Fitting a helical minibinder to an aromatic surface of dystrophin

This site on insect (Neoptera) dystrophin posed a mixed chemical problem: a long helical strip of aromatic and aliphatic side chains, bordered by charged residues, with a loop at one end. All structures here were computed rather than measured, as was each verdict on whether a substitution helped binding, hurt it or left it alone.

Target sequence: MNSKMMQRKTELDAMLGDSQRYEAKRNEVEVWLARMETRLEKMRAVGHTADVLEAQLREQKSFHAELHQYKHQIEQFNQLTQKLIAVYQEDDTTRVKKMTETINQRYNNLNTSIINRGKLLHSAMNSLHNFDRSLDKFLAWLSEAESSMEGLEAEADRLGGRRDQGALRRPQHQLKERIAQRTKF

Starting binder: MDVLERFKEVAERAAEVLKRFKGDEEFTAEAKELFKELLKEMQEARGEDDDELAEEFLELFRA

Co-folded model of the target and the binder:
């Protein structure tokens, strides 16, 4: 057997091995991508309470961290693609290039989607905090108005027992001005 | 409790306070302005911009 035939057999065996590693890694990556895509699809709509939003933020951060950790698996798959492209003719590599482009696009889409979800969750939390702050301010304003009216009504009752119209008119006018000042918020 | 439920409770309390200030147009006008700001924050926190719902709550302040 001449040395050219042994060299070609060795090259074909290496190509088969690279193809088998490519297909095994592609299947592994596709299973992982499908799982992550299903997890993302099952994530519920952005909530409206602090407890729900905090849980959703933990879920989003965990998902994003897993994507980041898996990046080296995507890079290993891309390296297997480059090995096949280096030894095949251009027409024979079209399918492999397309499948690899699709896998990388799916991975990038997951990253884009979880980053955007993080932005939505943070925006919702900020809106909730703004509402809470405004609610507390309005309640405090209402409570101050109630307390001021009760105090002024009690003062008016004490003064209403006197028949001096001049004295009564002056205190009542003062009370009305104090109420207006307290409710000016 | 969600944002709408909390807002409804405050709106009910505001209605009770407005009864104590019946006929005080300055107080009612100031309360209306503060309530509009709160209503806007409620809509932003819910992610909804329902003009019909907003008008229903603002009826508390019609003279």
């Amino acid at each position: 057997m001449n040395s050219k035939m042994m060299q070609r057999k060795t090259e074909l065996d290496a190509m088969l091995g690279d193809s088998q590693r490519y297909e095994a890694k592609r299947n592994e990556v596709e299973v992982w991508l499908a799982r992550m895509e299903t997890r993302l699809e099952k994530m519920r709509a952005v909530g409206h309470t602090a407890d729900v939003l905090e849980a959703q933020l933990r879920e989003q951060k965990s998902f994003h961290a897993e994507l980041h950790q898996y990046k080296h698996q995507i890079e290993q798959f891309n390296q297997l693609t480059q090995k096949l492209i280096a030894v095949y003719q251009e027409d024979d590599t079209t399918r492999v290039k397309k499948m690899t482009e699709t896998i990388n696009q799916r991975y990038n889409n997951l990253n884009t989607s979880i980053i955007n979800r993080g932005k939505l969750l943070h925006s919702a939390m900020n809106s909730l905090h703004n509402f809470d702050r405004s609610l507390d301010k309005f309640l405090a304003w209402l409570s101050e108005a109630e307390s001021s009216m009760e105090g002024l009504e009690a003062e008016a009752d004490r003064l209403g027992g006197r028949r001096d119209q001049g004295a009564l008119r002056r205190p009542q006018h003062q009370l009305k001005e104090r109420i207006a000042q307290r409710t000016k918020f | 409790m969600d944002v709408l439920e909390r807002f409804k409770e405050v709106a009910e309390r505001a209605a009770e306070v407005l009864k104590r200030f019946k006929g005080d147009e300055e107080f009612t006008a100031e309360a209306k302005e503060l309530f509009k700001e709160l209503l806007k924050e409620m809509q932003e926190a819910r992610g909804e911009d329902d003009d019909e719902l907003a008008e229903e709550f603002l009826e508390l302040f019609r003279a």

In the starting model, binder helix 1 ran along target F131, L135, F138, L142 and M149, with arginines reaching the acidic border. Helix 2 lay against target W141, F138 and F131 and ended near target H48. Each candidate was compared with the parent sequence, meaning the best design up to that point. Substitutions always refer to the 63-residue binder, and all residues numbered above 63 belong to the target.

1. D to E at position 2, V to E at position 3 and A to G at position 45 ranked far worse. In the parent, binder V3 had rested on target F131, D2 had grazed target T49, and A45 had made a backbone hydrogen bond to target H48. No reliable pose emerged, so the causes remained conjecture: charge beside an aromatic ring, or glycine loosening helix 2.

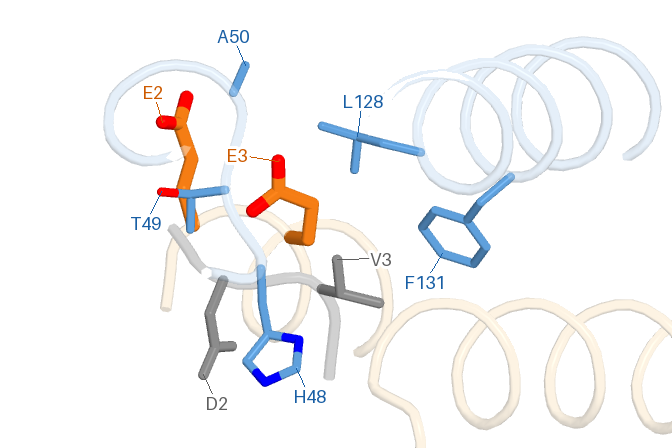
V to E at position 3 and D to E at position 2 near target T49 and F131, with old side chains gray, new ones orange and target residues blue. Each close-up shows one of several predicted models, with close polar atoms joined by dashes; the description keeps to bonds found in a majority of the models.

2. With E to L at position 26, E to Y at position 30 and F to N at position 35, computed binding fell sharply. Binder E30 had contacted target W141 and K184, and F35 had met F138, while E26 had no steady partner. The candidate could not be placed with confidence. Trading a hydrophobic ring for a small amide was one plausible cost.

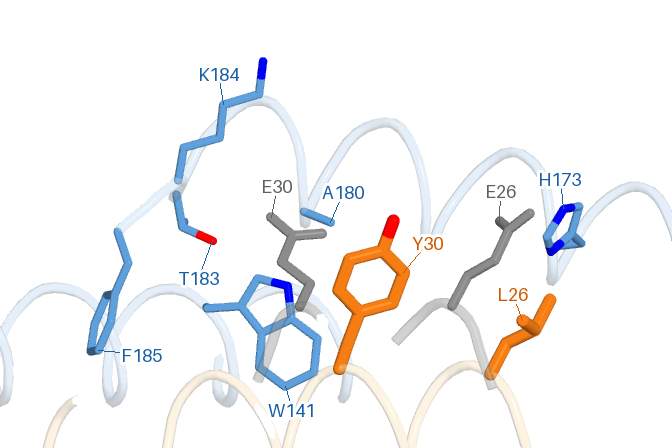
E to Y at position 30 and E to L at position 26, with target W141 and K184.

3. R to N at position 13, F to Y at position 27 and L to W at position 34 ranked much worse. Binder N13 lost arginine's contacts with target L142, S143 and E146. Position 27 left W141 and A145 for the region around K176, while W34 kept F138 but lost W141. Binder E30 also left W141, suggesting that helix 2 no longer covered this ring properly.

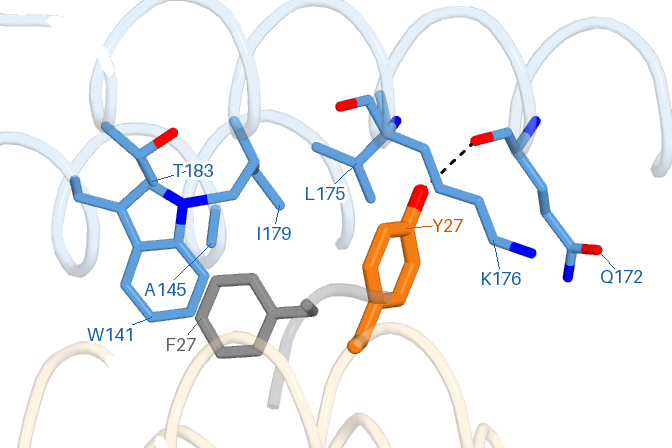
F to Y at position 27, with target W141, A145 and K176.

4. R to H at position 13 and R to Y at position 46 left the ranking about level. Binder H13 hydrogen-bonded to target E146 in place of the salt bridge and gave up L142 and S143. Binder Y46 gained packing and a backbone hydrogen bond at target H48, which arginine had only brushed. The starting design remained the parent sequence.

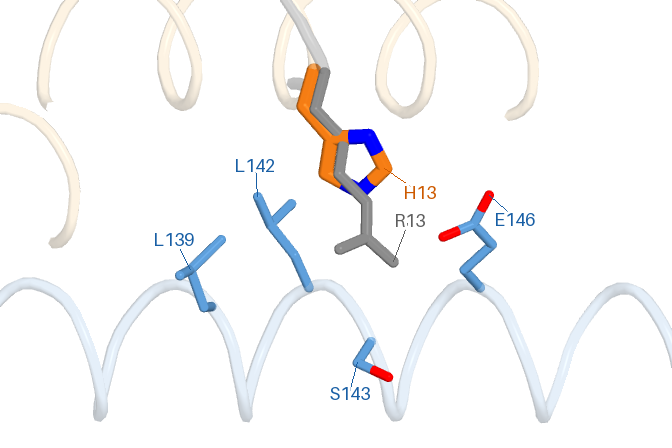
R to H at position 13, with target L142, S143 and E146.

5. Computed binding went up with E to A at position 12, L to R at position 34 and E to D at position 41. Binder D41 kept its packing against target F131 and S134 and added a hydrogen bond to S134, perhaps because the shorter acid met the hydroxyl more readily. Binder R34, whose flat charged group can lie against rings, retained F138 and W141 but lost F185. Position 12 made no steady contact either way. Credit could not be divided, and all three substitutions entered the parent sequence.

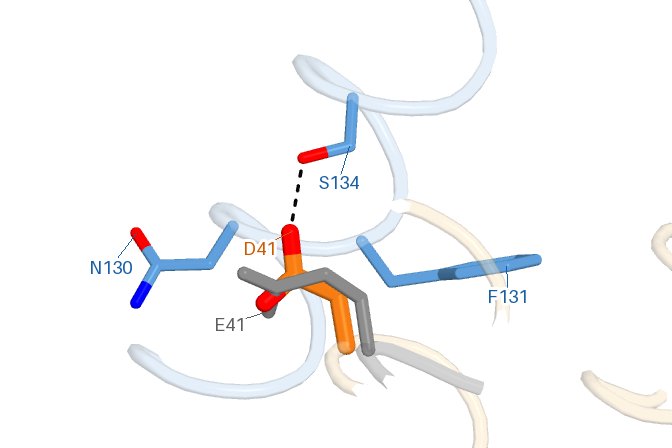
E to D at position 41, with target N130, F131 and S134.

6. E to M at position 30 with R to N at position 46 made little difference to the ranking. Binder M30 stayed on target W141 and also reached A180, whereas N46 lost the backbone hydrogen bond to target H48. The gain and loss may have cancelled, and neither substitution was kept.

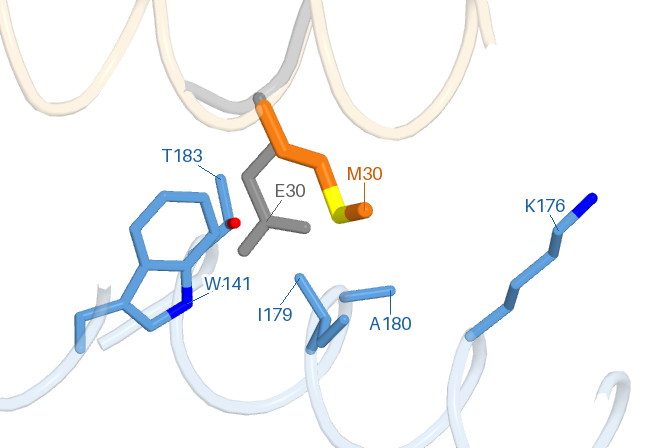
E to M at position 30 near target W141 and A180, with the old binder overlaid on the new pose.

7. The candidate carrying R to Y at position 13 and E to K at position 44 ranked about the same and was set aside. Binder Y13 replaced the salt bridge to target E146 with a hydrogen bond and laid its ring against L139 and L142, apparently a fair exchange. Position 44 only skimmed S127 with either charge.

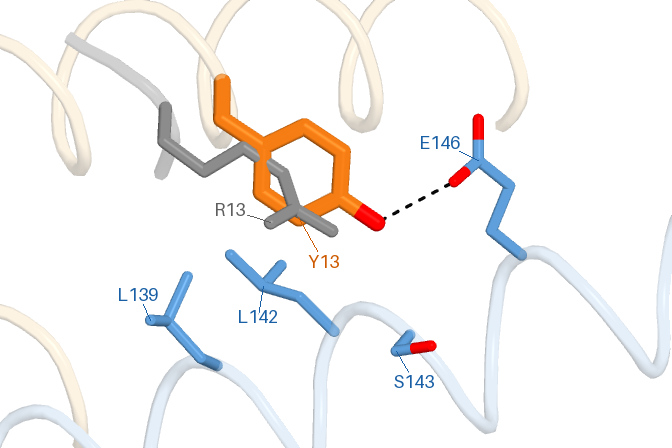
R to Y at position 13, with target L139, L142 and E146.

8. E to Y at position 25 and A to Y at position 45 lowered computed binding. Position 25 stayed free of steady contacts. Binder Y45 kept alanine's partners, target H48, S127 and L128, but neighbouring binder R46 lost its backbone hydrogen bond to that histidine. The bulky ring may have crowded the end of helix 2.

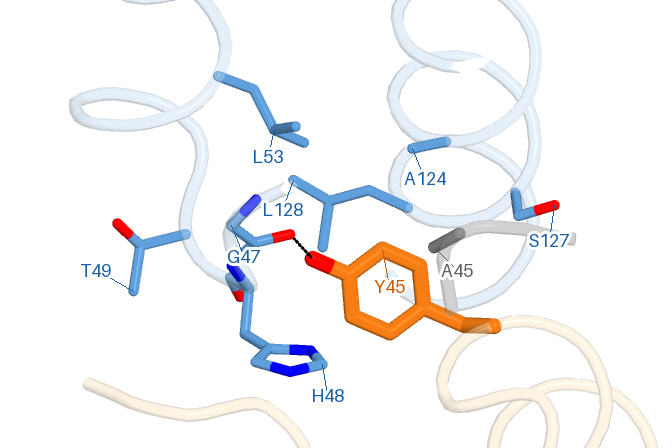
A to Y at position 45, with target H48, S127 and L128.

9. Computed binding held steady after V to A at position 3 and E to M at position 25. Binder A3 still reached target F131, so valine's extra methyl groups seemed dispensable, and position 25 again found no lasting partner. The parent sequence stayed as it was.

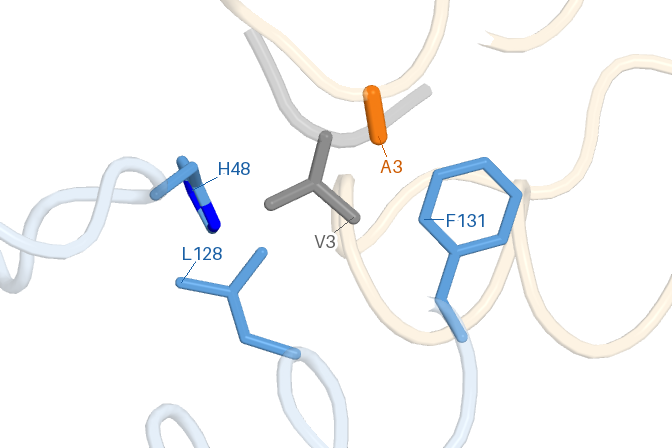
V to A at position 3, with target H48, L128 and F131.

10. K to E at position 22 together with A to P at position 45 ranked worse. Position 22 had no stable target contact before or after. Binder P45 touched target H48 but lost S127 and L128, and the backbone hydrogen bonds from positions 45 and 46 to the histidine disappeared. Proline lacks an amide hydrogen and probably distorted this last helical turn.

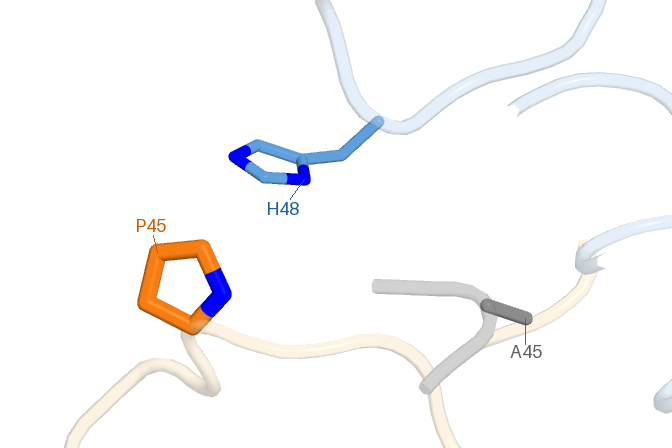
A to P at position 45 beside target H48, with the old binder overlaid on the new pose.

11. D to H at position 2 and R to N at position 6 produced no real change in rank. Position 2 lost only a glancing contact with target T49. Binder N6 gave up the salt bridge to D132 and scarcely reached F131, which suggested that this ion pair contributed little. Neither substitution was carried forward.

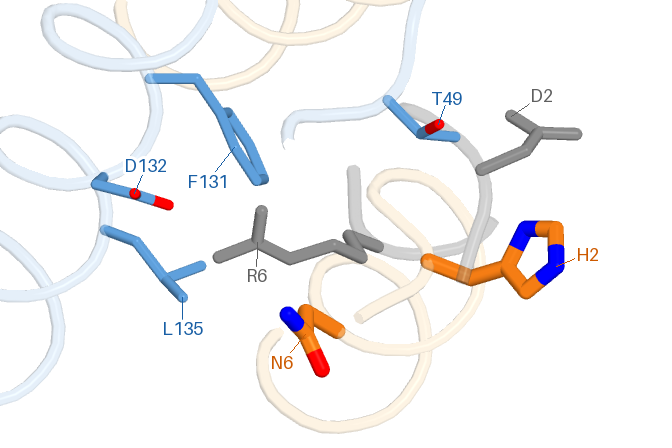
R to N at position 6 and D to H at position 2, with target T49, F131 and D132.

12. F to M at position 7, F to R at position 21 and E to P at position 25 roughly tied with the parent sequence, which was retained. Binder M7 preserved hydrophobic contact with target F131. Binder R21 lost A145 but kept M149, plausibly through its aliphatic stem, and P25 made no steady contact.

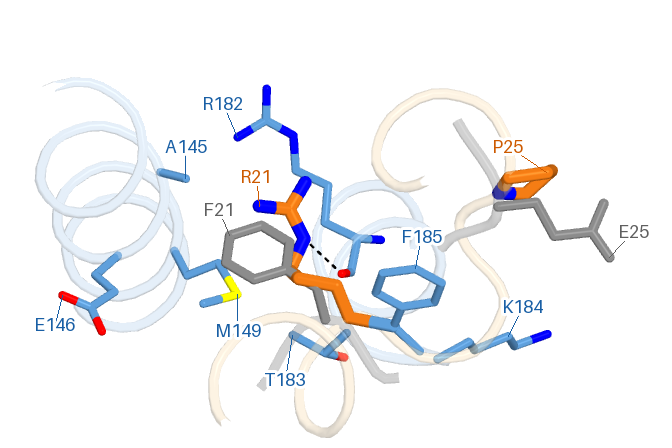
F to R at position 21 and E to P at position 25, with target A145, M149 and K184.

13. V to P at position 3 and G to R at position 47 ranked better. Where valine had met only target F131, binder P3 also touched target H48 and L128, and proline is generally comfortable at a helix start. Glycine had hardly reached the target loop, but binder R47 hydrogen-bonded to the backbone of target V46 and G47 and leaned on that valine. These gains apparently outweighed binder A45 losing its hydrogen bond and its L128 contact. Both substitutions joined the parent sequence, their separate contributions unresolved.

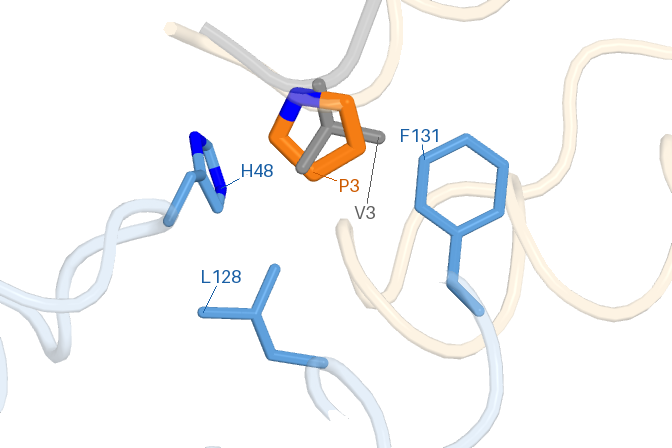
V to P at position 3, with target H48, L128 and F131.

14. Computed binding dropped steeply with M to L at position 1, F to W at position 7 and R to H at position 34. Binder M1 had been peripheral, but F7 had sat against target F131, and R34 against F138 and W141. Tryptophan may have been too large or histidine too short, though there was no trustworthy pose to check either idea.

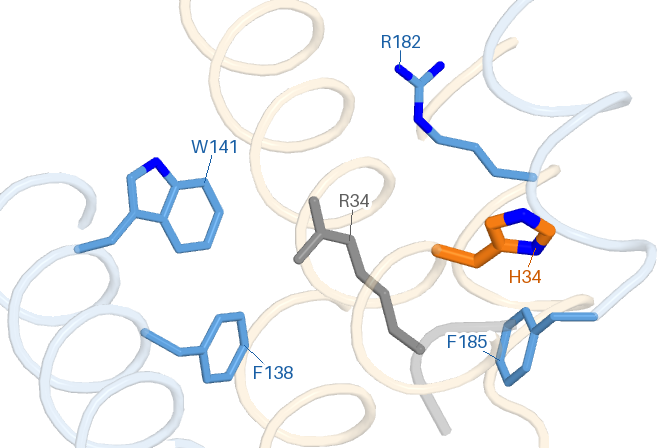
R to H at position 34, with target F138 and W141.

15. R to Q at position 6 and K to E at position 19 left computed binding essentially unchanged and were not adopted. Binder Q6 maintained packing against target F131 and L135 without the D132 salt bridge, again suggesting that the charge was optional. Position 19 had no regular partner in either form.

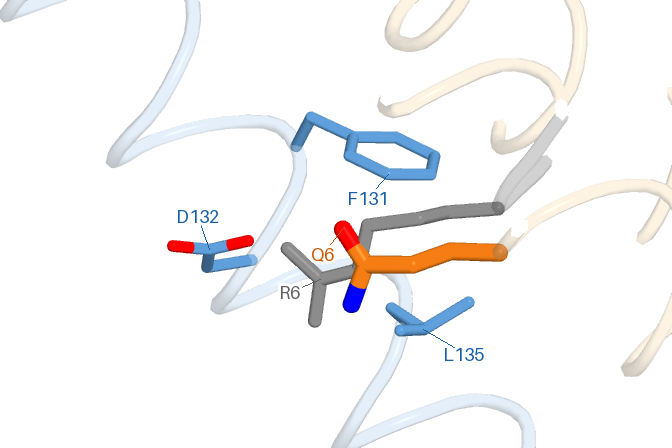
R to Q at position 6, with target F131, D132 and L135.

16. D to E at position 24, L to I at position 38 and A to S at position 45 ranked below the parent sequence. Position 24 lost faint contacts, binder I38 kept target F131, S134, L135 and F138, and S45 added S127. Elsewhere, binder P3 lost target H48 and binder R6 lost F131, while other contacts formed. These changes offered no clear explanation, although isoleucine and serine favor helices less than leucine and alanine do.

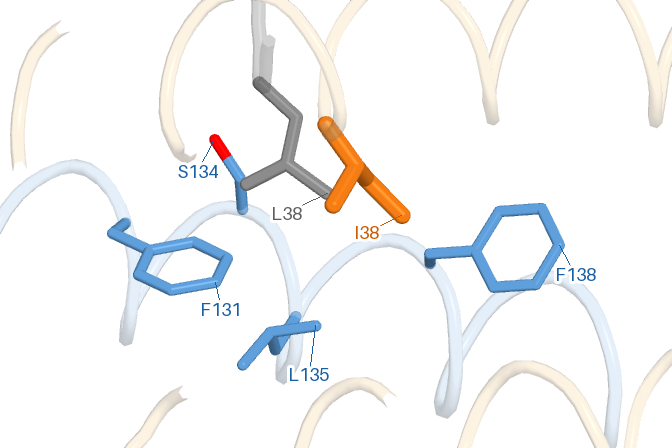
L to I at position 38, with target F131, S134, L135 and F138.

17. P to D at position 3, E to R at position 30 and E to R at position 48 sent computed binding far down. The pose shifted, and binder D3 lost target H48 and L128 while sitting close to the like charge of D132. Binder R30 kept W141 and added K184, and position 48 remained unengaged. Repulsion at position 3 was a reasonable suspect, consistent with the glutamate in candidate 1.

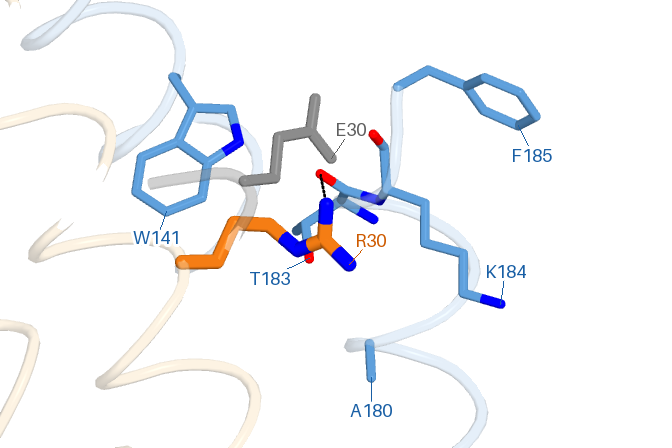
E to R at position 30, with target W141 and K184.

18. E to M at position 26, D to A at position 41 and R to L at position 47 ranked worse. Binder M26 lost the salt bridge to target K184, A41 lost the hydrogen bonds to N130 and S134, and L47 left the target loop backbone for F131. The new hydrophobic contacts apparently did not repay these polar losses.

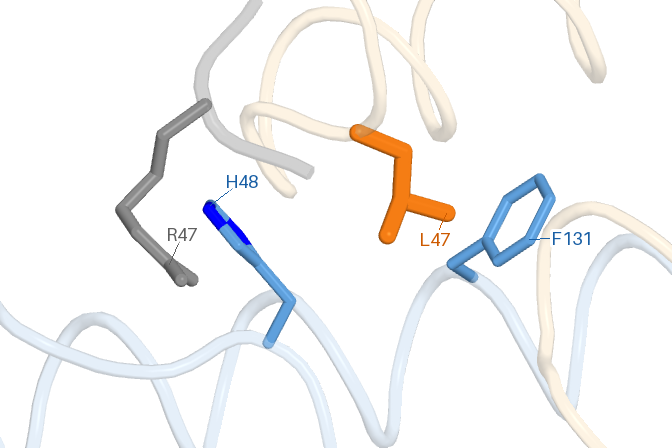
R to L at position 47 near target H48 and F131, with the old binder overlaid on the new pose.

The best design overall was candidate 13, which carried P3, A12, R34, D41 and R47. It ranked better than the start, and its interface was predicted with confidence.

Final binder: MDPLERFKEVAARAAEVLKRFKGDEEFTAEAKERFKELLKDMQEARREDDDELAEEFLELFRA

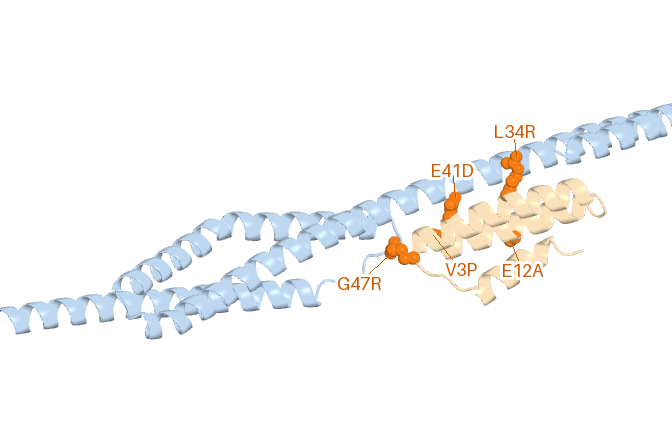
The final complex, with the target pale blue, the binder pale orange and side chains that differ from the start as orange spheres.

Because substitutions always came in groups, the preferences at single positions were inferences. The predictions favored a hydrophobic face over target F131, L135, F138, W141 and L142, supplied by binder F7, V10, A14, V17, F27, A31, F35, L38 and M42. Beside target F138 and W141, position 34 was suited by arginine or leucine. Toward the target loop, they favored a compact nonpolar residue at position 3, with proline in the best design, and alanine at 45. They also favored a short hydrogen-bond acceptor at 41 for target N130 and S134, and a long donor at 47 for the loop backbone. The salt bridges from binder positions 6 and 13 looked replaceable, with asparagine or glutamine tolerated at 6 and histidine or tyrosine at 13.

The predictions disfavored candidates with an acid at position 3, tryptophan at 7, an aromatic ring at 34, a small polar residue at 35, or glycine, serine, proline or tyrosine at 45. They also argued against pulling helix 2 off target W141, or stripping the polar contacts from positions 26, 41 and 47 together.